Recognition of a bacterial DUF2283 protein by an antibody Fv

The surface covered on this bacterial DUF2283 domain-containing protein is made largely of β-strands and their adjoining loops, with a mixture of aromatic, aliphatic and charged side chains. A series of antibody Fv variants is compared against it here. None has been made or assayed, and both the structures and the effects on binding are computed.

Target sequence: MKFTYDPEADAAYFRLSKTRPQAAVEVREGVILHVTEHDKIVGIEILDAKSRLPIPALMKSPVADGAHSH

Starting Fv: VH: QVQLVQSGAEVKKPGSSVKVSCKASGYTSPNPSIHWVRQAPGQGLEWMGEIFLVKGIADYNQRFKGRVTITADESTSTAYMELSSLRSEDTAVYYCARILIIGFGVPDIWGQGTLVTVSS VL: DIVMTQTPLSLSVTPGQPASISCRSSQSVVDSSGDNLLHWYLQKPGQSPQLLIYEASNRASGVPDRFSGSGSGTDFTLKISRVEAEDVGVYYCMQYVQKPPTFGQGTKLEIK

The predicted pose of the binder on its target:
């Protein structure tokens, strides 16, 4: 599992699989499931993430990766 | 299902500018980024810059700094790339490409390309 | 900028035979999670680039299993186990471990 946070977009992504998603389903405002064509959940995207998630703690996790954020 | 549709080909004179549009349709992510890549005739691919559609924040390849402006209209899911002070070396096909989500930083869907020809 | 170097730049292959394309980066394309952020594209004649392989070894949806990617760090290989006529085009490797993302020069694949 890999965690990514983009501070400019204030968006977080929990990557559950290396398989690229083929569809997204917003199950609540700002909570998006990324799925394959067989409805397998491969990732979870959270918008307005700073107000919803403990971003500093998640960034210190061994699964965290901020490679494409500032 | 997902498409990036670009504006049509343009012929421009040196010293002018061009503005290319890229409209995303189909499967929507709330926060995609749109990237601009060009390809001169018979040449490889060169990244120009990117924009996140939601916040409208652009980032540029330093090679084009001062000549390229990338903007977005979130309400229409459209990105624009404007290249100014055109030279004959700017003759190229200009592609837009989408990165779906921040955790998969690879352009996966590409527009059809827009040929821009700069000639006197 | 990370310089991506492909070899060969041109490849002519008899149908049914294997093909192999090398991509070398001027510095590591591994991110802090240990993932190789190296991708492969095919640009068929008159078309836009299409994603073949992402993160060194993962096939994109709809890509036939005769395409495979391998390698790590700075040295990567794309292999086609049995080349078909539809595989004609220019192959590019691309890194996006850091900005700006950069592409290799391209490898043109033709059928003999």
């Amino acid at each position: 599992m890999k965690f990514t946070y983009d501070p400019e977009a204030d968006a977080a992504y929990f990557r559950l699989s290396k398989t690229r998603p083929q569809a997204a389903v917003e199950v609540r405002e700002g909570v998006i499931l990324h799925v394959t064509e067989h409805d397998k959940i491969v990732g979870i995207e959270i918008l307005d993430a700073k107000s919803r998630l403990p971003i500093p703690a998640l960034m210190k996790s061994p699964v965290a990766d901020g490679a494409h954020s500032h | 299902q997902v498409q990036l549709v670009q504006s049509g080909a343009e012929v421009k004179k040196p010293g002018s500018s061009v503005k290319v549009s890229c409209k995303a349709s189909g499967y929507t992510s709330p926060n995609p980024s749109i990237h601009w890549v060009r390809q001169a005739p018979g040449q490889g691919l060169e990244w120009m810059g990117e924009i996140f559609l939601v916040k409208g924040i652009a980032d540029y390849n330093q090679r084009f700094k001062g000549r390229v402006t990338i903007t977005a209209d979130e309400s229409t899911s459209t990105a624009y790339m404007e290249l100014s002070s055109l030279r004959s070396e700017d003759t190229a096909v200009y592609y837009c490409a989408r990165i779906l989500i921040i955790g998969f930083g690879v352009p996966d869907i590409w527009g059809q390309g827009t040929l821009v020809t700069v000639s006197s | 900028d990370i310089v991506m170097t492909q070899t060969p730049l041109s490849l002519s292959v008899t149908p049914g035979q294997p093909a192999s394309i090398s991509c070398r980066s001027s510095q590591s394309v591994v991110d802090s999670s240990g993932d190789n952020l190296l991708h492969w594209y095919l640009q068929k004649p008159g078309q836009s680039p299409q994603l073949l392989i992402y993160e060194a070894s993962n096939r994109a949806s709809g890509v036939p299993d005769r395409f495979s990617g391998s390698g790590s760090g700075t040295d990567f290989t794309l292999k086609i186990s049995r080349v078909e006529a539809e595989d004609v085009g220019v192959y590019y490797c691309m890194q996006y471990v850091q900005k700006p993302p950069t592409f290799g020069q391209g490898t043109k694949l033709e059928i003999k």

Antibody residues carry the prefix H: for the heavy chain or L: for the light chain, while target residues have no prefix. Numbering is sequential along each chain. Each step is compared with the parent sequence, the best design up to that point.

The first step, H:Val54→Tyr in CDR-H2, is predicted to improve binding and is carried forward. The starting Fv cannot be placed reliably on the target, so the valine's contacts are unknown. The tyrosine lies against Ala9 and Leu47 and hydrogen-bonds to Asp48. A ring tipped with a hydroxyl plausibly suits this nonpolar patch bordered by a carboxylate.

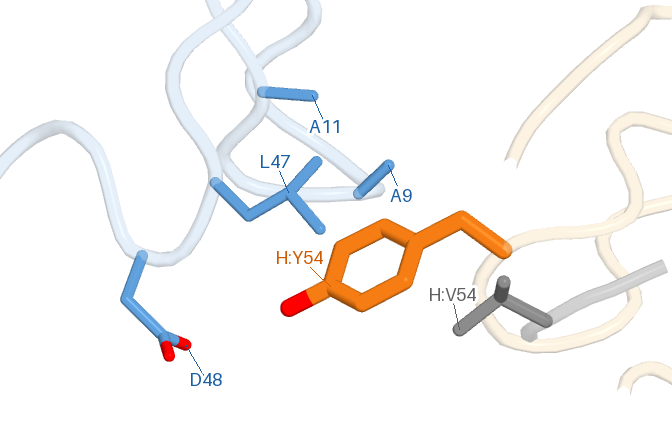
H:Val54→Tyr, with the old side chain in gray, the new one in orange, and target residues Ala9, Ala11, Leu47 and Asp48 in blue. Here and below, any dashes link polar atoms that lie close in one sampled model; only those that persist from model to model count as bonds in the text.

In CDR-H3, H:Gly105→Leu is predicted to be advantageous and joins the parent sequence. Neither residue makes a persistent contact with the target, so the effect appears indirect, perhaps through a less flexible loop. Elsewhere, H:Phe52 meets Asp6 and H:Ile102 meets Thr4, while H:Lys55 trades its contacts with Ala9 for a salt bridge to Asp48. H:Asn31 loses a hydrogen bond to Glu45.

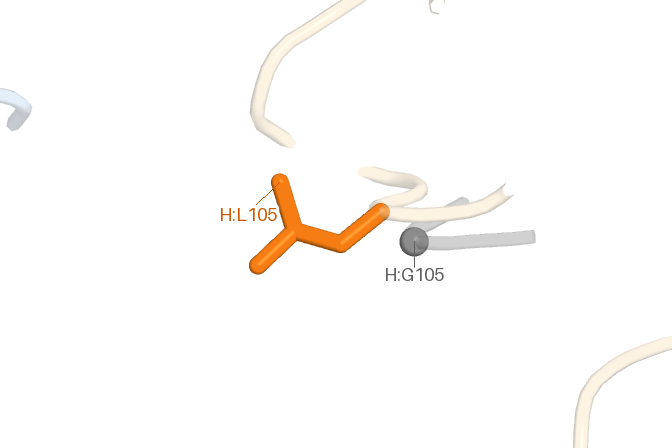
H:Gly105→Leu, with no target residue near enough to be drawn.

With H:Pro30→Trp in CDR-H1, the Fv is less likely to bind, by the model, and the proline stays. Proline rests on Ile32, and tryptophan keeps that contact while reaching Ala24 and Glu26. The wider contact does not explain the result, though the bulky indole may be awkward to accommodate.

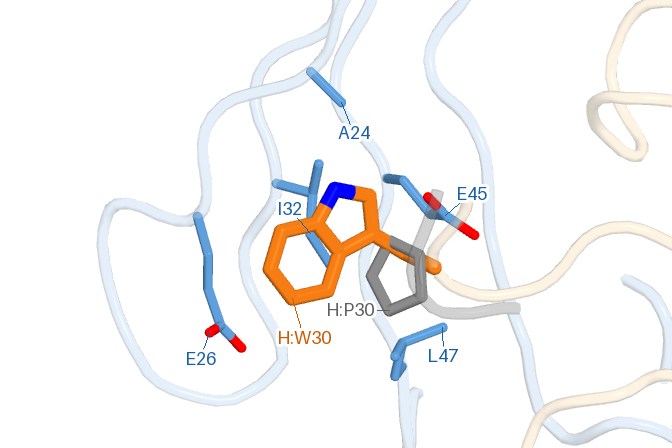
H:Pro30→Trp beside target residues Ala24, Glu26, Ile32, Glu45 and Leu47.

The CDR-H2 substitution H:Phe52→Lys is predicted to improve binding and is kept. Phenylalanine lies against Asp6 and Ala9, whereas lysine stays against Asp6 and forms salt bridges to Asp6 and Glu8. A cation probably complements this acidic patch better than a neutral ring does. A close approach of like charges between H:Asp59 and Glu8 also disappears, and H:Lys55 returns from Asp48 to Ala9.

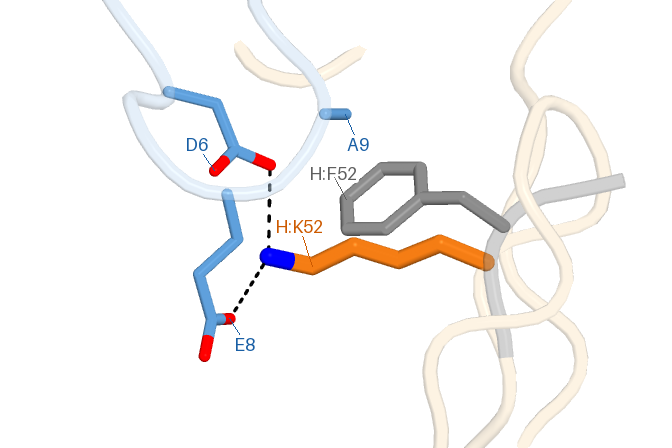
H:Phe52→Lys with target residues Asp6, Glu8 and Ala9.

H:Pro30→Gly gives a variant that is more likely to bind, by the model, and this becomes the parent sequence. The proline's packing, which now involves Ile32, Glu45 and Leu47, gives way to a backbone hydrogen bond to Glu45. The backbone of H:Asn31 also bonds to Glu45, and H:Tyr27 comes against His34. Glycine has the amide hydrogen that proline lacks and none of tryptophan's bulk, which may let the main chain approach the target closely.

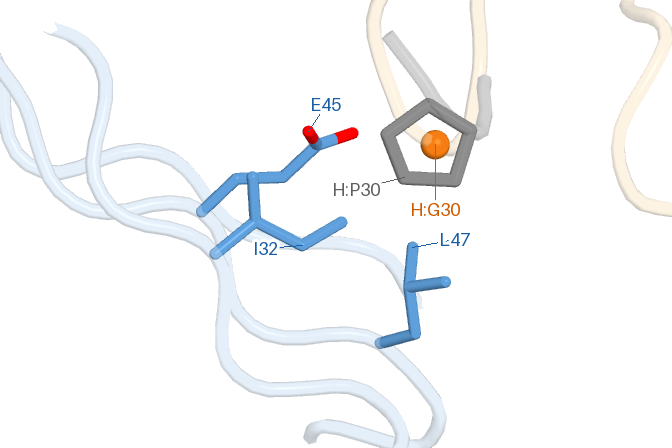
H:Pro30→Gly near target residues Ile32, Glu45 and Leu47.

H:Phe104→Trp in CDR-H3 is predicted to be tolerated, with no clear gain, so the parent sequence is unchanged. Phenylalanine sits among Tyr13, Arg15, Lys18, Arg20 and Pro21. Tryptophan preserves these contacts and adds Thr19, while L:Tyr54 loses its hydrogen bond to the Lys18 backbone. Either ring seems suited to the site, as aromatic faces pair well with proline and with long basic side chains.

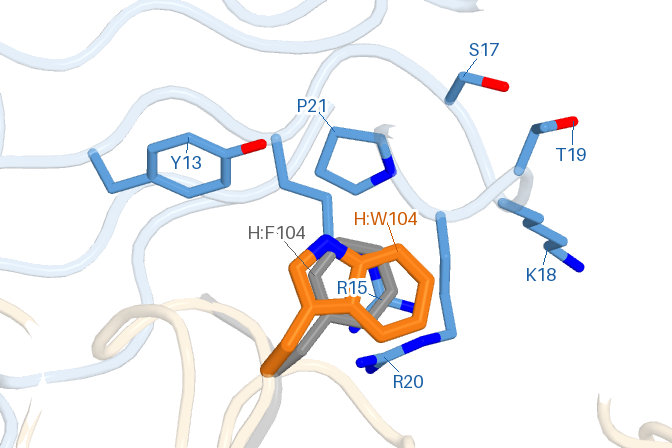
H:Phe104→Trp among target residues Tyr13, Arg15 and Ser17 through Pro21.

At the adjacent position, H:Gly103→Arg is predicted to be severely damaging and is dropped. The glycine backbone hydrogen-bonds to Arg15, but the arginine finds no lasting partner, and H:Ile102 comes away from Tyr5, Asp6 and Ala12. Added bulk and a positive charge near Arg15 probably combine to unseat the loop.

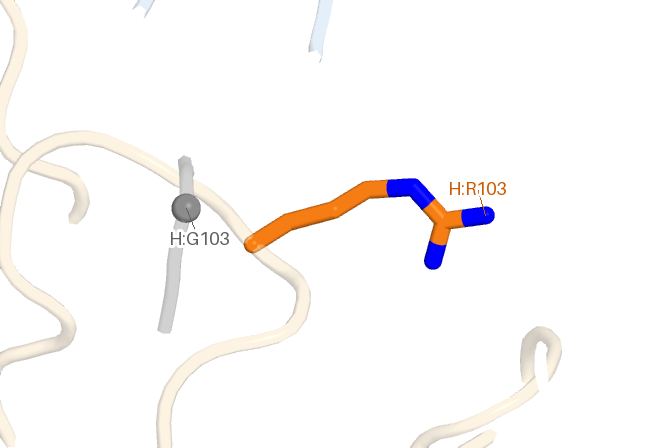
H:Gly103→Arg, with the old binder superposed on the new pose and no target residue close enough to show.

H:Gly103→Trp is predicted to impair binding, and glycine is retained. Here the backbone bond to Arg15 survives, and the tryptophan adds a hydrogen bond to the Lys18 backbone and packing against Arg20 and Pro21. However, H:Lys52 loses its packing on Asp6 and its salt bridge to Glu8, and H:Ile101 leaves Glu45. Making room for the ring appears to shift the Fv at a net cost.

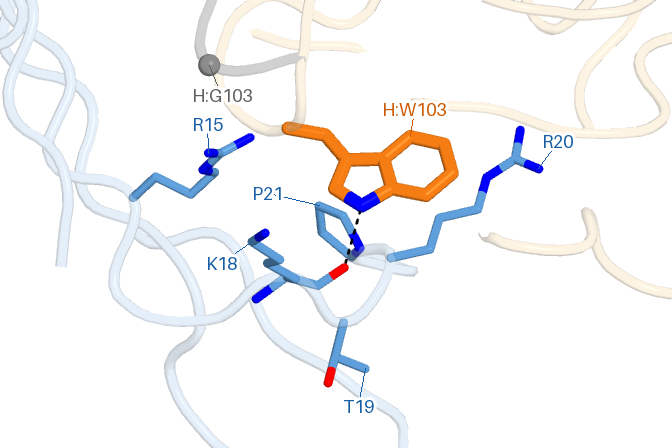
H:Gly103→Trp with target residues Arg15 and Lys18 through Pro21, the old binder superposed on the new pose.

After H:Phe104→Ser, the Fv is far less likely to bind, by the model, and the variant is set aside. Serine only grazes Arg15, leaving the ring's site between Tyr13 and Pro21 largely vacant. H:Ile101 also loses Glu45, and H:Ile102 exchanges Thr4 and Tyr5 for His34. This suggests that the ring holds its neighbors in place.

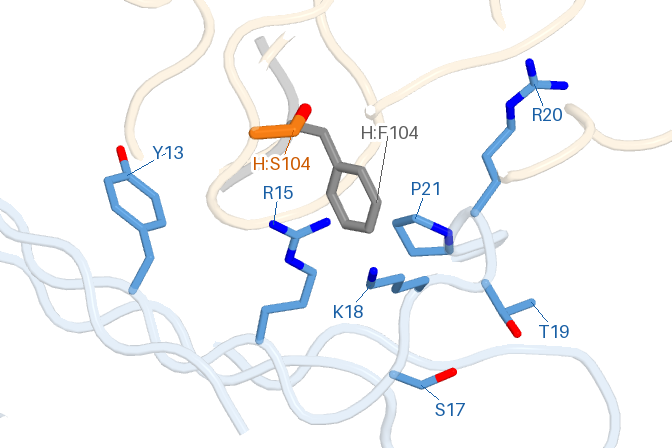
H:Phe104→Ser with target residues Tyr13, Arg15 and Ser17 through Pro21.

Also in CDR-H3, H:Ile101→Trp is predicted to be damaging and is not adopted. Isoleucine lies against Tyr13 and Glu45. Tryptophan keeps Tyr13 but replaces Glu45 with Phe14, Arg15, His34 and Gly43. Meanwhile H:Ile102 loses Tyr5 and Ala12, and H:Phe104 loses Tyr13, so the larger residue seems to gain its contacts by displacing the rest of the loop.

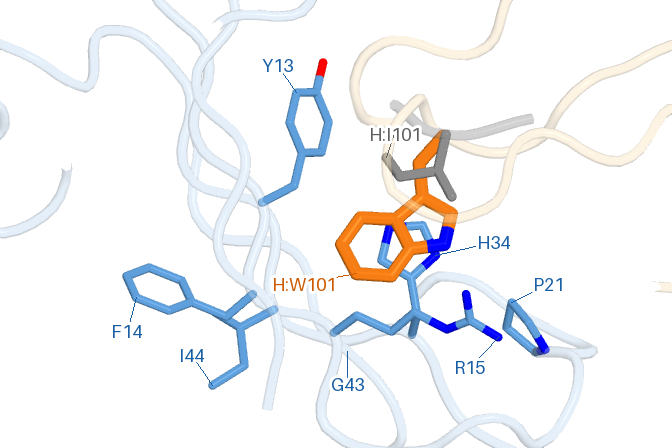
H:Ile101→Trp among target residues including Tyr13, Phe14, Arg15, His34 and Gly43.

H:Phe104→Pro is predicted to impair binding greatly, and the parent sequence stands. Proline maintains none of the phenylalanine's contacts, H:Ile101 parts from Tyr13 and Glu45, and H:Ile102 parts from Tyr5. A new salt bridge from L:Glu55 to Lys18 does not compensate. As with serine, loss of the aromatic ring is the likely cause, perhaps compounded by proline's constrained backbone.

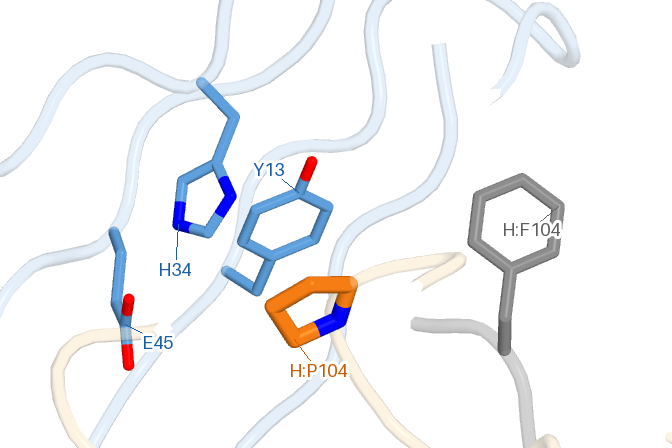
H:Phe104→Pro with target residues Tyr13, His34 and Glu45, the old binder overlaid on the new pose.

The CDR-H3 step H:Leu100→Glu is predicted to leave binding about the same, and leucine remains. Its packing against Pro21 is replaced by glancing contact with Pro21 and His34. H:Ile102 loses Asp6, but H:Arg98 no longer sits close to the like charge of Arg20. These small losses and gains may cancel.

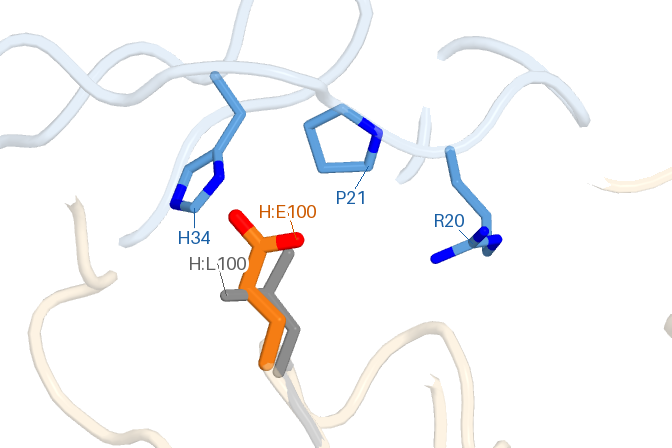
H:Leu100→Glu near target residues Arg20, Pro21 and His34.

A variant carrying H:Ile101→His is less likely to bind, by the model, and is not carried forward. Histidine hydrogen-bonds to Tyr13 and lies against Tyr13 and His34, but lacks the isoleucine's contact with Glu45. The bond from H:Gly30 to Glu45 is lost too, as are the packing of H:Lys52 on Asp6 and its salt bridge to Glu8. Like tryptophan, this ring may fit less well than a branched aliphatic group.

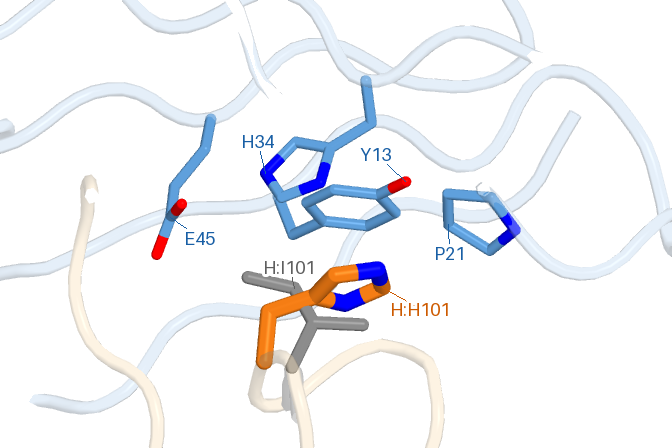
H:Ile101→His with target residues Tyr13, Pro21, His34 and Glu45.

In CDR-H2, H:Lys52→Tyr is predicted to be damaging, so lysine is kept. Tyrosine hydrogen-bonds to Asp6 and lies against Asp6 and Ala9, but cannot replace the salt bridges. H:Lys55 and H:Ile57 also lose contact with Ala9. Since both phenylalanine and tyrosine fare worse than lysine, charge is probably what matters here.

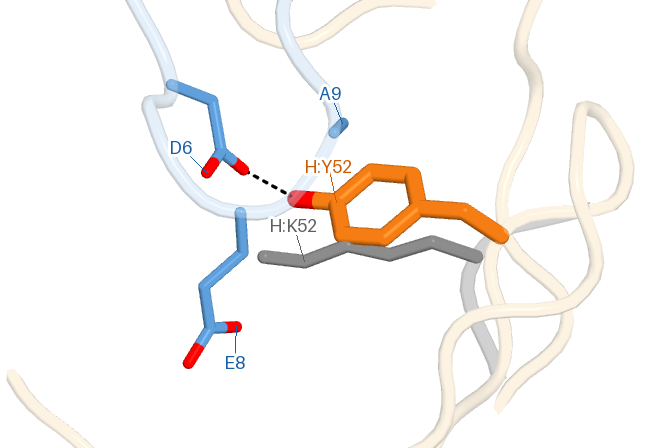
H:Lys52→Tyr beside target residues Asp6, Glu8 and Ala9.

H:Gly103→Thr is predicted to impair binding and is left out. Threonine preserves the backbone bond to Arg15, adds a hydrogen bond to Thr4, and presses against Tyr13 and Arg15. Yet H:Ile102 loses Ala12 and Tyr13, and H:Ile101 exchanges Glu45 for Pro21. Every side chain tried here disturbs a neighboring isoleucine, which suggests that the loop needs glycine to seat fully.

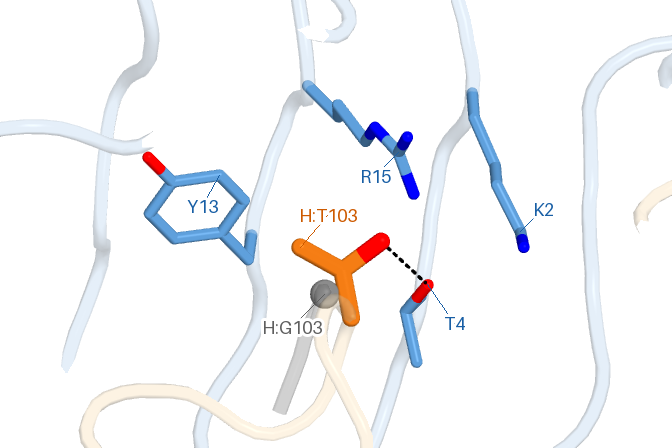
H:Gly103→Thr with target residues Lys2, Thr4, Tyr13 and Arg15.

The best design of the series carries H:Pro30→Gly/H:Phe52→Lys/H:Val54→Tyr/H:Gly105→Leu. By the model, it is far more likely to bind than the starting Fv, and its interface is predicted with confidence.

Final Fv: VH: QVQLVQSGAEVKKPGSSVKVSCKASGYTSGNPSIHWVRQAPGQGLEWMGEIKLYKGIADYNQRFKGRVTITADESTSTAYMELSSLRSEDTAVYYCARILIIGFLVPDIWGQGTLVTVSS VL: DIVMTQTPLSLSVTPGQPASISCRSSQSVVDSSGDNLLHWYLQKPGQSPQLLIYEASNRASGVPDRFSGSGSGTDFTLKISRVEAEDVGVYYCMQYVQKPPTFGQGTKLEIK

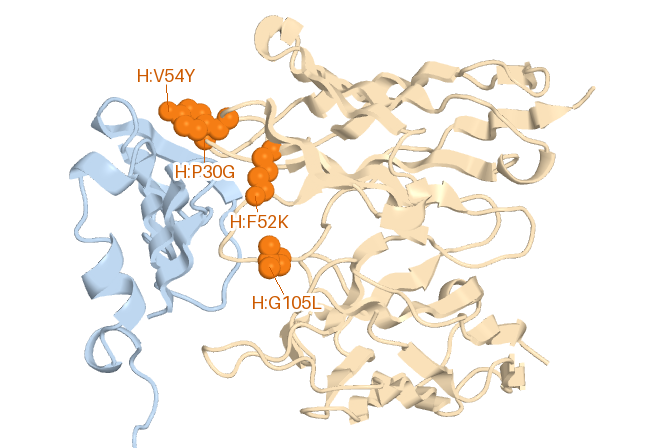
The whole final complex, with the target in pale blue, the Fv in pale orange, and side chains that differ from the start as orange spheres.

For this target, the predictions favor a CDR-H3 seated closely on the strands around Tyr13. That calls for a branched aliphatic residue at H:101, the packing of H:Ile102 beside it, glycine at H:103 bonding to Arg15, and an aromatic ring at H:104, either phenylalanine or tryptophan. Leucine is preferred to glycine at H:105, while H:100 accepts leucine or glutamate.

Around this core, they favor glycine at H:30 for a backbone bond to Glu45, a cation at H:52 facing Asp6 and Glu8, and tyrosine at H:54 against Leu47 and Asp48. The modelled interface also includes positions that are not varied here. H:Tyr27 lies along Pro21 to Ala24 and His34, and salt bridges join H:Asp108 to Arg20, L:Glu55 to Arg15, and L:Asp31 and L:Asp35 to Lys2.

The predictions weigh most heavily against arginine at H:103 and loss of the aromatic ring at H:104. They also disfavor tryptophan at H:30, rings at H:52 or H:101, and, more generally, side chains that gain contacts of their own by dislodging their neighbors.